The target is a sigma-70 family RNA polymerase sigma factor from Bacteroidota, possibly a single domain of it.

Target sequence: MHPDQRFINYLQHNDSRGIVEIYHLYADKIVRMIRHNNGDEADAADILQEALIDIYRLSADGKFVLTCPFEAFLVTVCKRKWFNVLKKKSGNPVTKSLDDGFTFEQNDETEANGIADQLERENTVMQVLETMGSTCRDIIKACMGKEHQEKIAEQLGLTYAYLRKKKSECMAQLGRLVKAHPLFNREQ

Starting binder sequence: SEEEEELIELLRKGDEKKVLRLLFKIGFRYEFSDEVKELMKEFVEKYIKKDPKYLILRALLEKYI

In silico complex, binder last:
């Protein structure tokens, strides 16, 4: 367990003093990175908040274990979010890497990028799910838990047969929409 | 102060993004009048729901109230 696990715990437990400490330690560093890459202080505020909310959600079930310095993880998440903002603004692919002024050990960068990949996948799935109809959202969200599908059908006021058929249709649609999402088509 | 006047306007509007950006700009050492603190409390109660997307802003505002 990395010593910086304390920052994950602050977010997980909504510890206001701990969250303010994160801002005191890292806000200026994120400002400098964003300013070096065509952004301003308002952009940095937005990006940092979005990153911390993502990390909060990742940590919410209490099972997340940080395996790299928190700074490496936080910087990686913020860089990716800002890259996506630049990509949307330009209308053209952004091909140059962001100069962030940070140097981390290779293992730390590998761990940070792996976690950031997981966050991006989860955020994309949730974005796509929000674009689907409420029936699919409700069914998919209910089926993500441990509850047996017969009980889920009863809770939603559906027959078990209907739930199974609709879940299959909703999951197929989710899969198609996720594969078509720009974040998942980055290989091209 | 000019920052306090701008913050009062943003709190009354319920503009959570601009409140966050202004707090970020002026820092967390800033001391606010009792009037501003009361508006922050009202803002948190009225506009910042228990939605996770507002959790960070709520935590930052709790420093002052």
């Amino acid at each position: 367990m990395h010593p910086d696990q304390r920052f994950i715990n602050y977010l997980q437990h909504n510890d206001s003093r701990g969250i303010v400490e994160i801002y005191h330690l890292y806000a200026d560093k994120i400002v400098r990175m964003i300013r070096h890459n065509n952004g301003d202080e308002a952009d940095a505020a937005d990006i940092l908040q979005e990153a911390l909310i993502d990390i909060y959600r990742l940590s919410a079930d209490g099972k997340f274990v940080l395996t790299c310095p928190f700074e490496a993880f936080l910087v990686t998440v913020c860089k990716r979010k800002w890259f996506n903002v630049l990509k949307k603004k330009s209308g053209n692919p952004v091909t140059k890497s962001l100069d962030d002024g940070f140097t981390f050990e290779q293992n730390d960068e590998t761990e940070a990028n792996g976690i950031a990949d997981q966050l991006e996948r989860e955020n994309t799935v949730m974005q796509v799910l929000e674009t689907m109809g409420s029936t699919c959202r409700d069914i998919i969200k209910a089926c993500m838990g441990k509850e047996h599908q017969e009980k889920i059908a009863e809770q939603l006021g559906l027959t078990y047969a209907y739930l199974r058929k609709k879940k299959s249709e909703c999951m197929a649609q989710l899969g198609r929409l996720v594969k078509a999402h720009p974040l998942f088509n980055r290989e091209q | 102060s000019e920052e306090e006047e701008e913050l009062i306007e943003l709190l009354r509007k319920g503009d959570e993004k601009k409140v966050l950006r202004l707090l970020f700009k002026i820092g967390f050492r800033y001391e606010f009048s009792d009037e501003v603190k009361e508006l922050m409390k009202e803002f948190v109660e009225k506009y910042i729901k228990k939605d996770p997307k507002y959790l960070i802003l709520r935590a930052l505002l709790e420093k002052y109230i």

All structures and binding effects described here are computed estimates that only experiment could confirm.

The first trial introduces A59H+E62T, and predicted binding deteriorates relative to the starting design. In the binder's fourth helix, Ala59 rests against target Ser16 and Ile19, while Glu62 hydrogen-bonds to Ser16. The variant yields no reliable bound structure, so its contacts cannot be read. Histidine may crowd the site and threonine may fall short of the serine, but their effects cannot be separated. The starting design remains the incumbent, the best design so far.

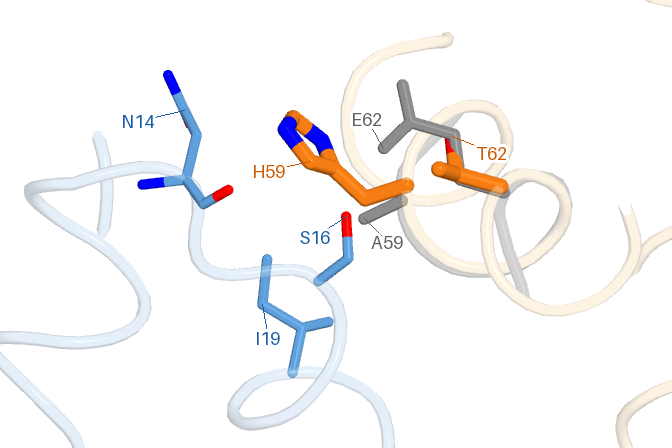
A59H+E62T near target Asn14, Ser16 and Ile19, with old side chains in gray, new ones in orange and target residues in blue. The close-ups each come from a single predicted structure, whose polar contacts are dashed; the description keeps to bonds found in a majority of the models.

In the second trial, L60Y is expected to weaken the complex. Binder Leu60, also in the fourth helix, lies against target Tyr23, and the new tyrosine keeps that partner. The contacts therefore do not explain the loss, although a rigid ring with a polar tip may fit less comfortably than leucine. Leu60 stays.

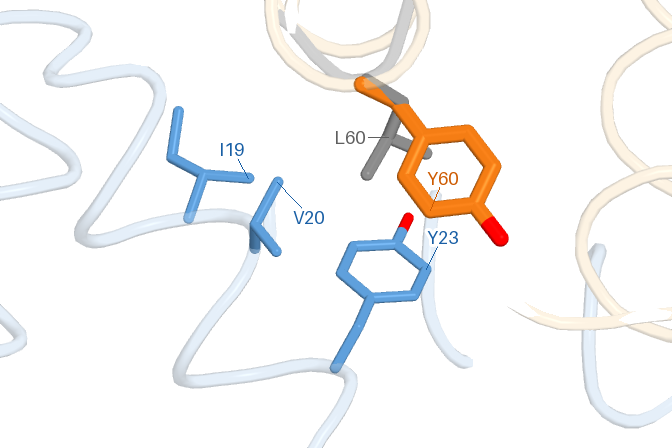
L60Y with target Ile19, Val20 and Tyr23.

With K53V+E62N, the third trial, modelled binding moves neither clearly up nor down. Binder loop residue 53 only grazes target Gln49, Ile53 and Arg57, whether lysine or valine. The shorter Asn62 gives up the hydrogen bond to target Ser16, while the backbone of binder Ala59 gains one to that serine and binder Lys63 settles against target Val20. These changes may offset one another, and neither mutation is adopted.

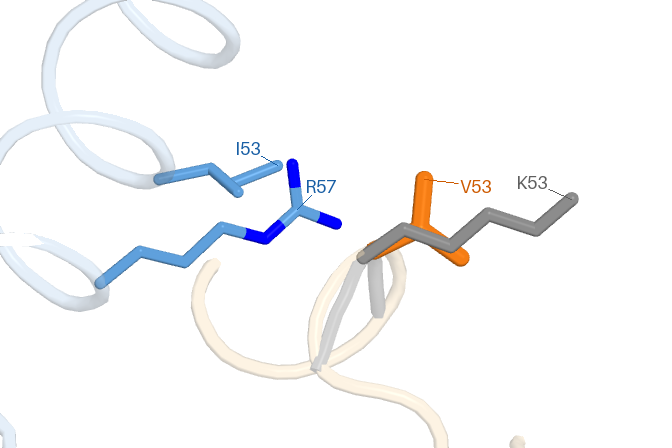
K53V with target Ile53 and Arg57.

Introduced in the fourth trial, I56M+A59W produces a predicted loss in binding. Binder Ile56, in the fourth helix, contacts target Ile19, Tyr23, Gln49 and Leu52; methionine leaves Tyr23 and adds Leu11, Ile53 and Tyr56. Trp59 keeps target Ile19, reaches Asn14 and Tyr56, and bonds to Ser16 through its backbone, while binder Leu55 loses Asn14. Touching more of the target need not mean fitting it better, and the pair is discarded.

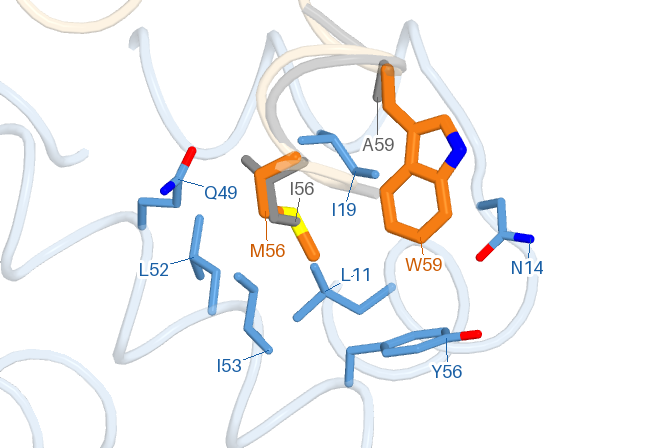
I56M+A59W with target Leu11, Asn14, Ile19, Gln49, Leu52, Ile53 and Tyr56.

The prediction for the fifth trial, R21G+A59F, is a large loss. Arg21, in the binder's second helix, leans on target Ala42 and forms a salt bridge with Asp46. Glycine can supply neither interaction and tends to destabilize helices, while phenylalanine brings a bulky ring to the spot beside target Ser16 and Ile19. Either could be responsible, and no dependable bound arrangement emerges. The incumbent stands.

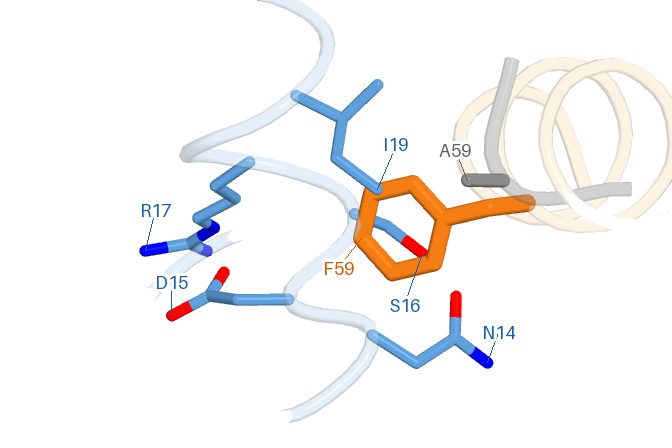
A59F, with the variant laid onto the earlier design's pose, beside target Asn14, Asp15, Ser16, Arg17 and Ile19.

The sixth trial introduces I48V+K63N, and predicted binding improves. Position 48, in the binder's third helix, has no lasting contact with the target before or after. In the fourth helix, Lys63 merely brushes target His24, whereas Asn63 packs against Val20. A shorter, neutral side chain may sit more readily there, though an indirect contribution from Val48 cannot be excluded. Both mutations are carried forward in the new incumbent.

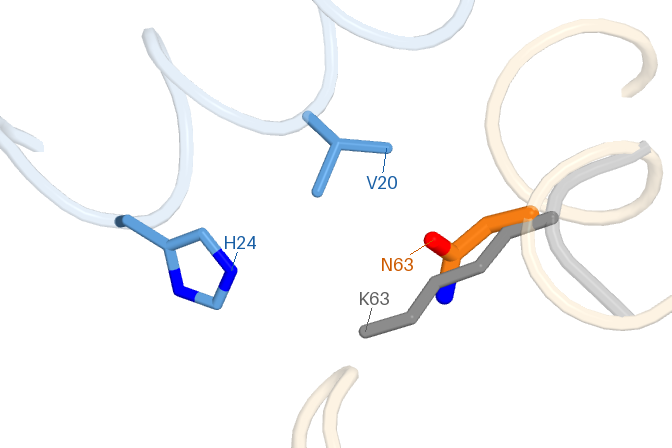
K63N with target Val20 and His24.

In the seventh trial, F28W+A59R is expected to weaken the complex greatly. Binder Phe28, in a loop, packs against target Tyr23, and tryptophan would need more room there. Arginine puts a long, charged side chain where binder Ala59 meets the hydrophobic target Ile19. These remain possible explanations only, since the variant cannot be placed on the target with confidence. Neither mutation is kept.

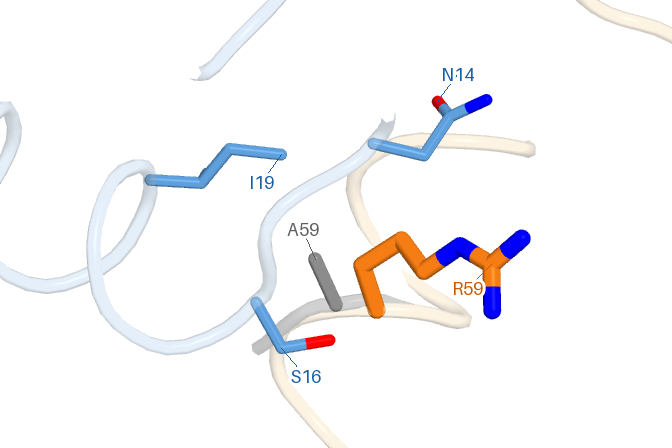
A59R with target Asn14, Ser16 and Ile19.

With R21W, the eighth trial, modelled binding moves sharply downward. Tryptophan abandons target Ala42 and the salt bridge to Asp46, lying instead against Val31 and Glu41. Binder Leu20 gains target Ala45, but binder Phe24 loses Glu41 and Ala44, and binder Ala59 loses Ile19. The indole apparently both forfeits the charge pairing and intrudes on the surface that Phe24 occupies. Arg21 is retained.

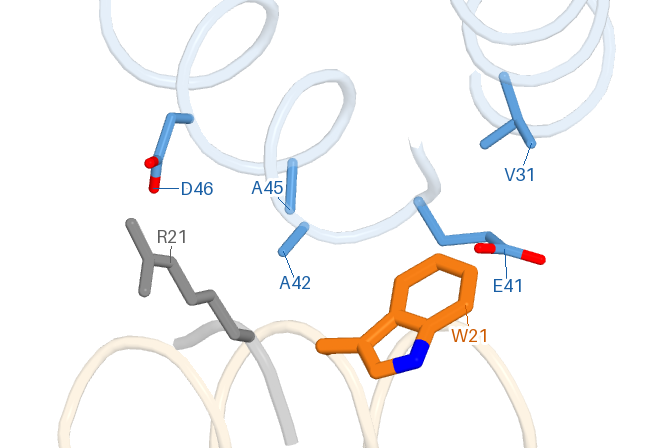
R21W with target Val31, Glu41, Ala42, Ala45 and Asp46.

Introduced in the ninth trial, R21K+A59L produces a large predicted loss. Lysine preserves the contact with target Ala42 and the salt bridge to Asp46. Leu59 keeps target Ile19, reaches Asn14 and bonds to Ser16 through its backbone. Its neighbors rearrange: binder Leu55 loses Asn14, Ile56 trades Ile19 for Ile53, Leu60 picks up Ile19, and Glu62 loses its bond to Ser16. This points toward crowding at position 59, without clearing the lysine. The pair is dropped.

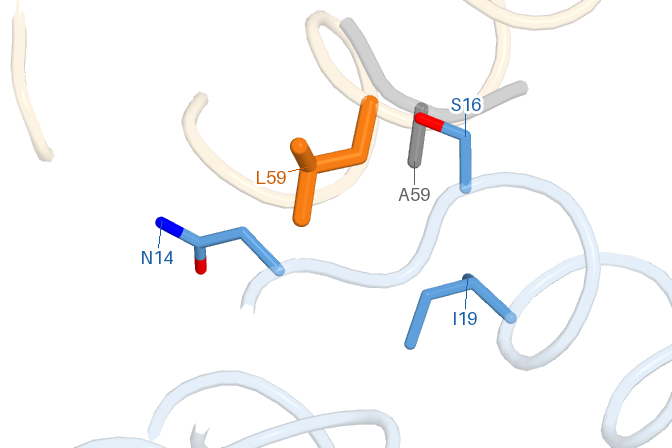
A59L with target Asn14, Ser16 and Ile19.

The prediction for the tenth trial, L55I, is a gain. Both side chains at this position in the binder's fourth helix contact target Asn14 and Tyr56, but the adjacent binder Ile56 now also reaches target Ile53. Isoleucine is the same size as leucine and branches closer to the backbone, which may let this stretch seat more snugly. The mutation joins the incumbent.

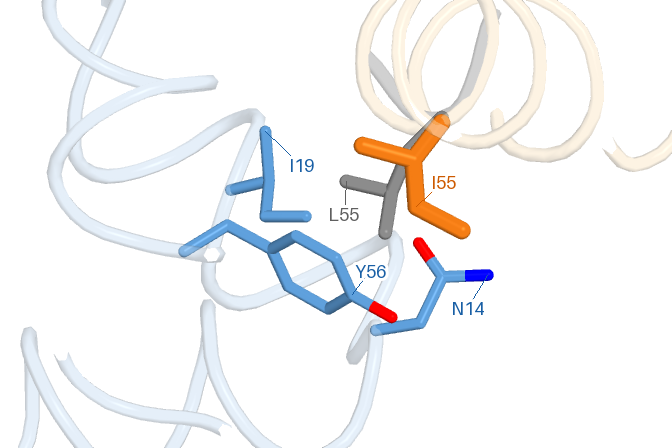
L55I with target Asn14, Ile19 and Tyr56.

The eleventh trial introduces F24H+A59G, and predicted binding deteriorates. Phe24, in the binder's second helix, spans target Tyr23, Ala27, Val31, Glu41, Ala44 and Ala45, a largely nonpolar surface. The smaller, more polar histidine keeps only Tyr23 and Ala45. Gly59 loses alanine's packing and backbone hydrogen bond, just skimming target Ser16, Ile19 and Val20. Binder Leu20 and Leu60 gain target Ala45 and Ile19, respectively, apparently without compensating. Both mutations thin the interface, and neither is kept.

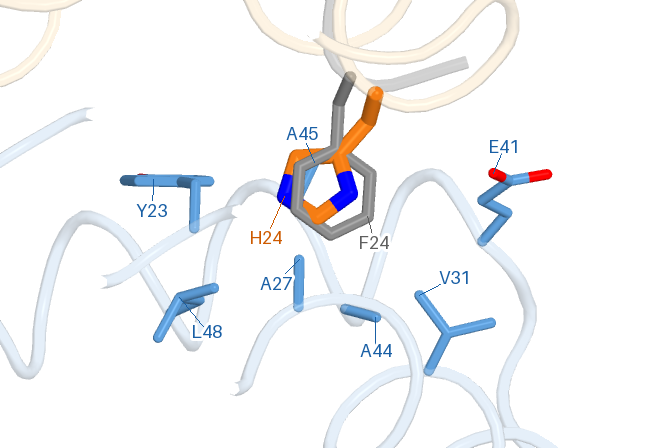
F24H with target Tyr23, Ala27, Val31, Glu41, Ala44, Ala45 and Leu48.

In the twelfth trial, I56L is expected to strengthen the complex. Leucine keeps target Gln49 and Leu52, exchanges Ile19, Tyr23 and Ile53 for Leu48, and adds a backbone hydrogen bond to Gln49. Elsewhere, binder Leu20 gains target Ala45, Phe28 gains Val20, and the Phe24 backbone bonds to Tyr23. Binder Arg29 loses target His24, Ile55 loses Asn14, and Ala59 loses its backbone bond to Ser16. The altered branching seems to reseat the binder more favorably overall, and this variant becomes the incumbent.

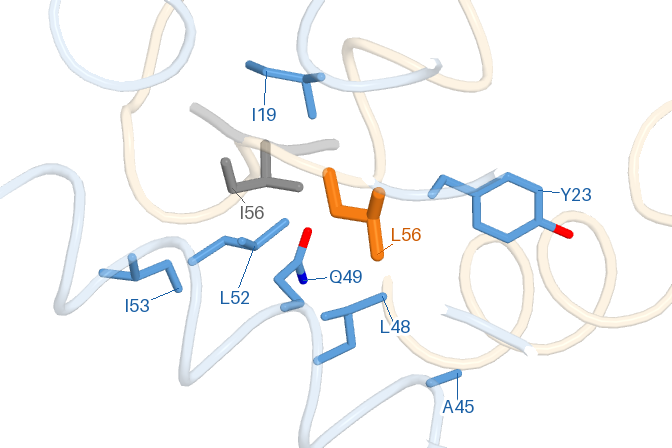
I56L with target Ile19, Tyr23, Ala45, Leu48, Gln49, Leu52 and Ile53.

With Y54F, the thirteenth trial, modelled binding moves steeply downward. Binder Tyr54, in a loop, has only a glancing contact with target Gln49, and phenylalanine has no consistent one, which hardly explains so large an effect. However, the contacts that binder Leu20, Phe24 and Phe28 gained with I56L disappear, while Ile55, Leu56 and Leu60 pick up target Asn14, Ile19 and Val20, respectively. The hydroxyl may help maintain the binder's seating indirectly. Tyr54 stays.

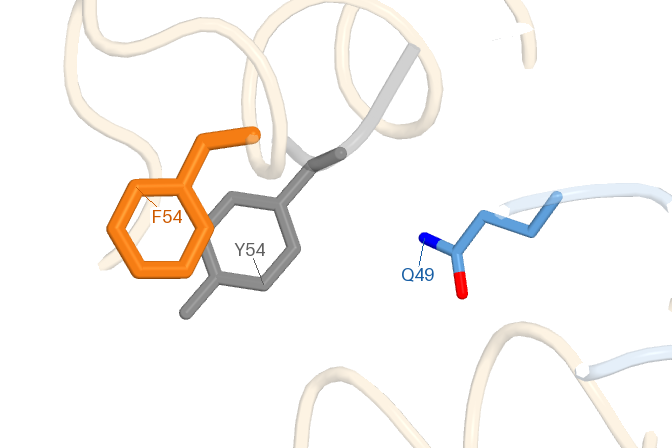
Y54F with target Gln49.

Introduced in the fourteenth trial, P52V+E62D produces a large predicted loss. Binder Pro52, in a loop, rests on target Tyr56; valine keeps this contact and adds Ile53, but lacks proline's backbone constraint. Asp62, shorter than glutamate, no longer hydrogen-bonds to target Ser16 and scarcely reaches it. Binder Ile55 and Leu56 pick up contacts, yet those recently gained by Leu20, Phe24 and Phe28 again vanish. Since E62N lost the same bond without clear cost in the third trial, the loop change is suspect, though unproven. The incumbent is unchanged.

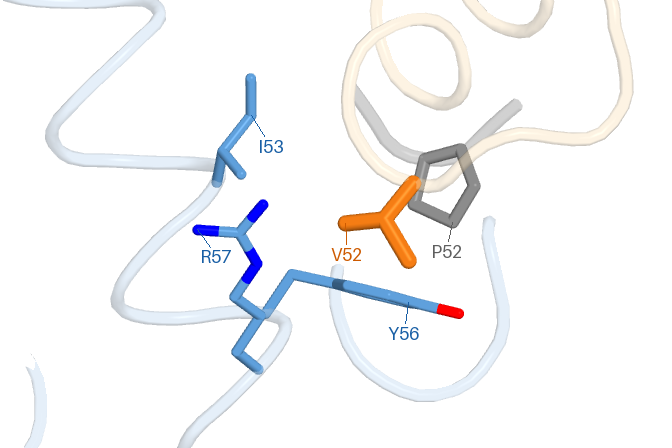
P52V with target Ile53, Tyr56 and Arg57.

The prediction for the fifteenth trial, A59L alone, is a large loss. Where alanine nestles against target Ser16 and Ile19, leucine packs against Asn14 and Ile19 and bonds to Ser16 through its backbone. Binder Leu56 gains target Ile53 and Leu60 gains Ile19 and Val20, but Leu20, Phe24 and Phe28 once more lose the contacts acquired with I56L. Here the cost belongs to position 59, suggesting that extra bulk displaces the binder, consistent with the other enlargements tried there. Ala59 is retained.

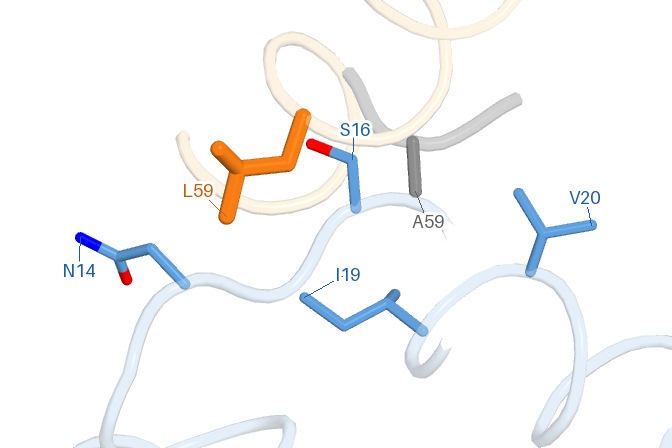
A59L with target Asn14, Ser16, Ile19 and Val20.

The best design overall is thus that of the twelfth trial, carrying I48V+L55I+I56L+K63N. It is predicted to bind far better than the starting design, with a confidently modelled interface.

Final binder sequence: SEEEEELIELLRKGDEKKVLRLLFKIGFRYEFSDEVKELMKEFVEKYVKKDPKYILLRALLENYI

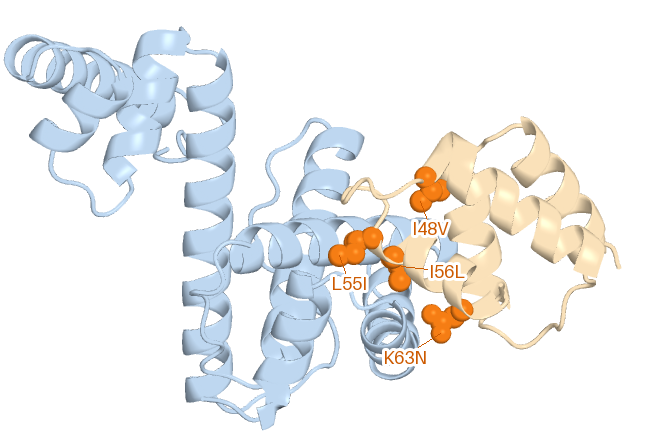
The whole final complex, with the target in pale blue, the binder in pale orange and side chains that differ from the start as orange spheres.

Against this target, the predictions favor close fit over added bulk. In the binder's second helix, they favor arginine at 21 to pair with target Asp46, and phenylalanine at 24 to cover the surface around target Tyr23, Ala27, Val31 and Ala45, supported by binder Leu20 and Phe28. In the fourth helix, they favor isoleucine at 55, finally packed against target Leu11, Ile19, Leu52, Ile53 and Tyr56; leucine at 56, against Leu48, Gln49 and Leu52; and leucine rather than tyrosine at 60, against Tyr23.

Position 59 appears best left as alanine: every variant replacing it is predicted to bind worse, although only leucine is tested alone. Binder Glu62 and Asn63 supply hydrogen bonds at target Ser16, with the evidence for Asn63 shared with Val48. The predictions argue against tryptophan in place of the salt-bridging arginine, against removing the hydroxyl of binder Tyr54 despite its marginal contact, and, less certainly, against replacing binder Pro52 or Phe24.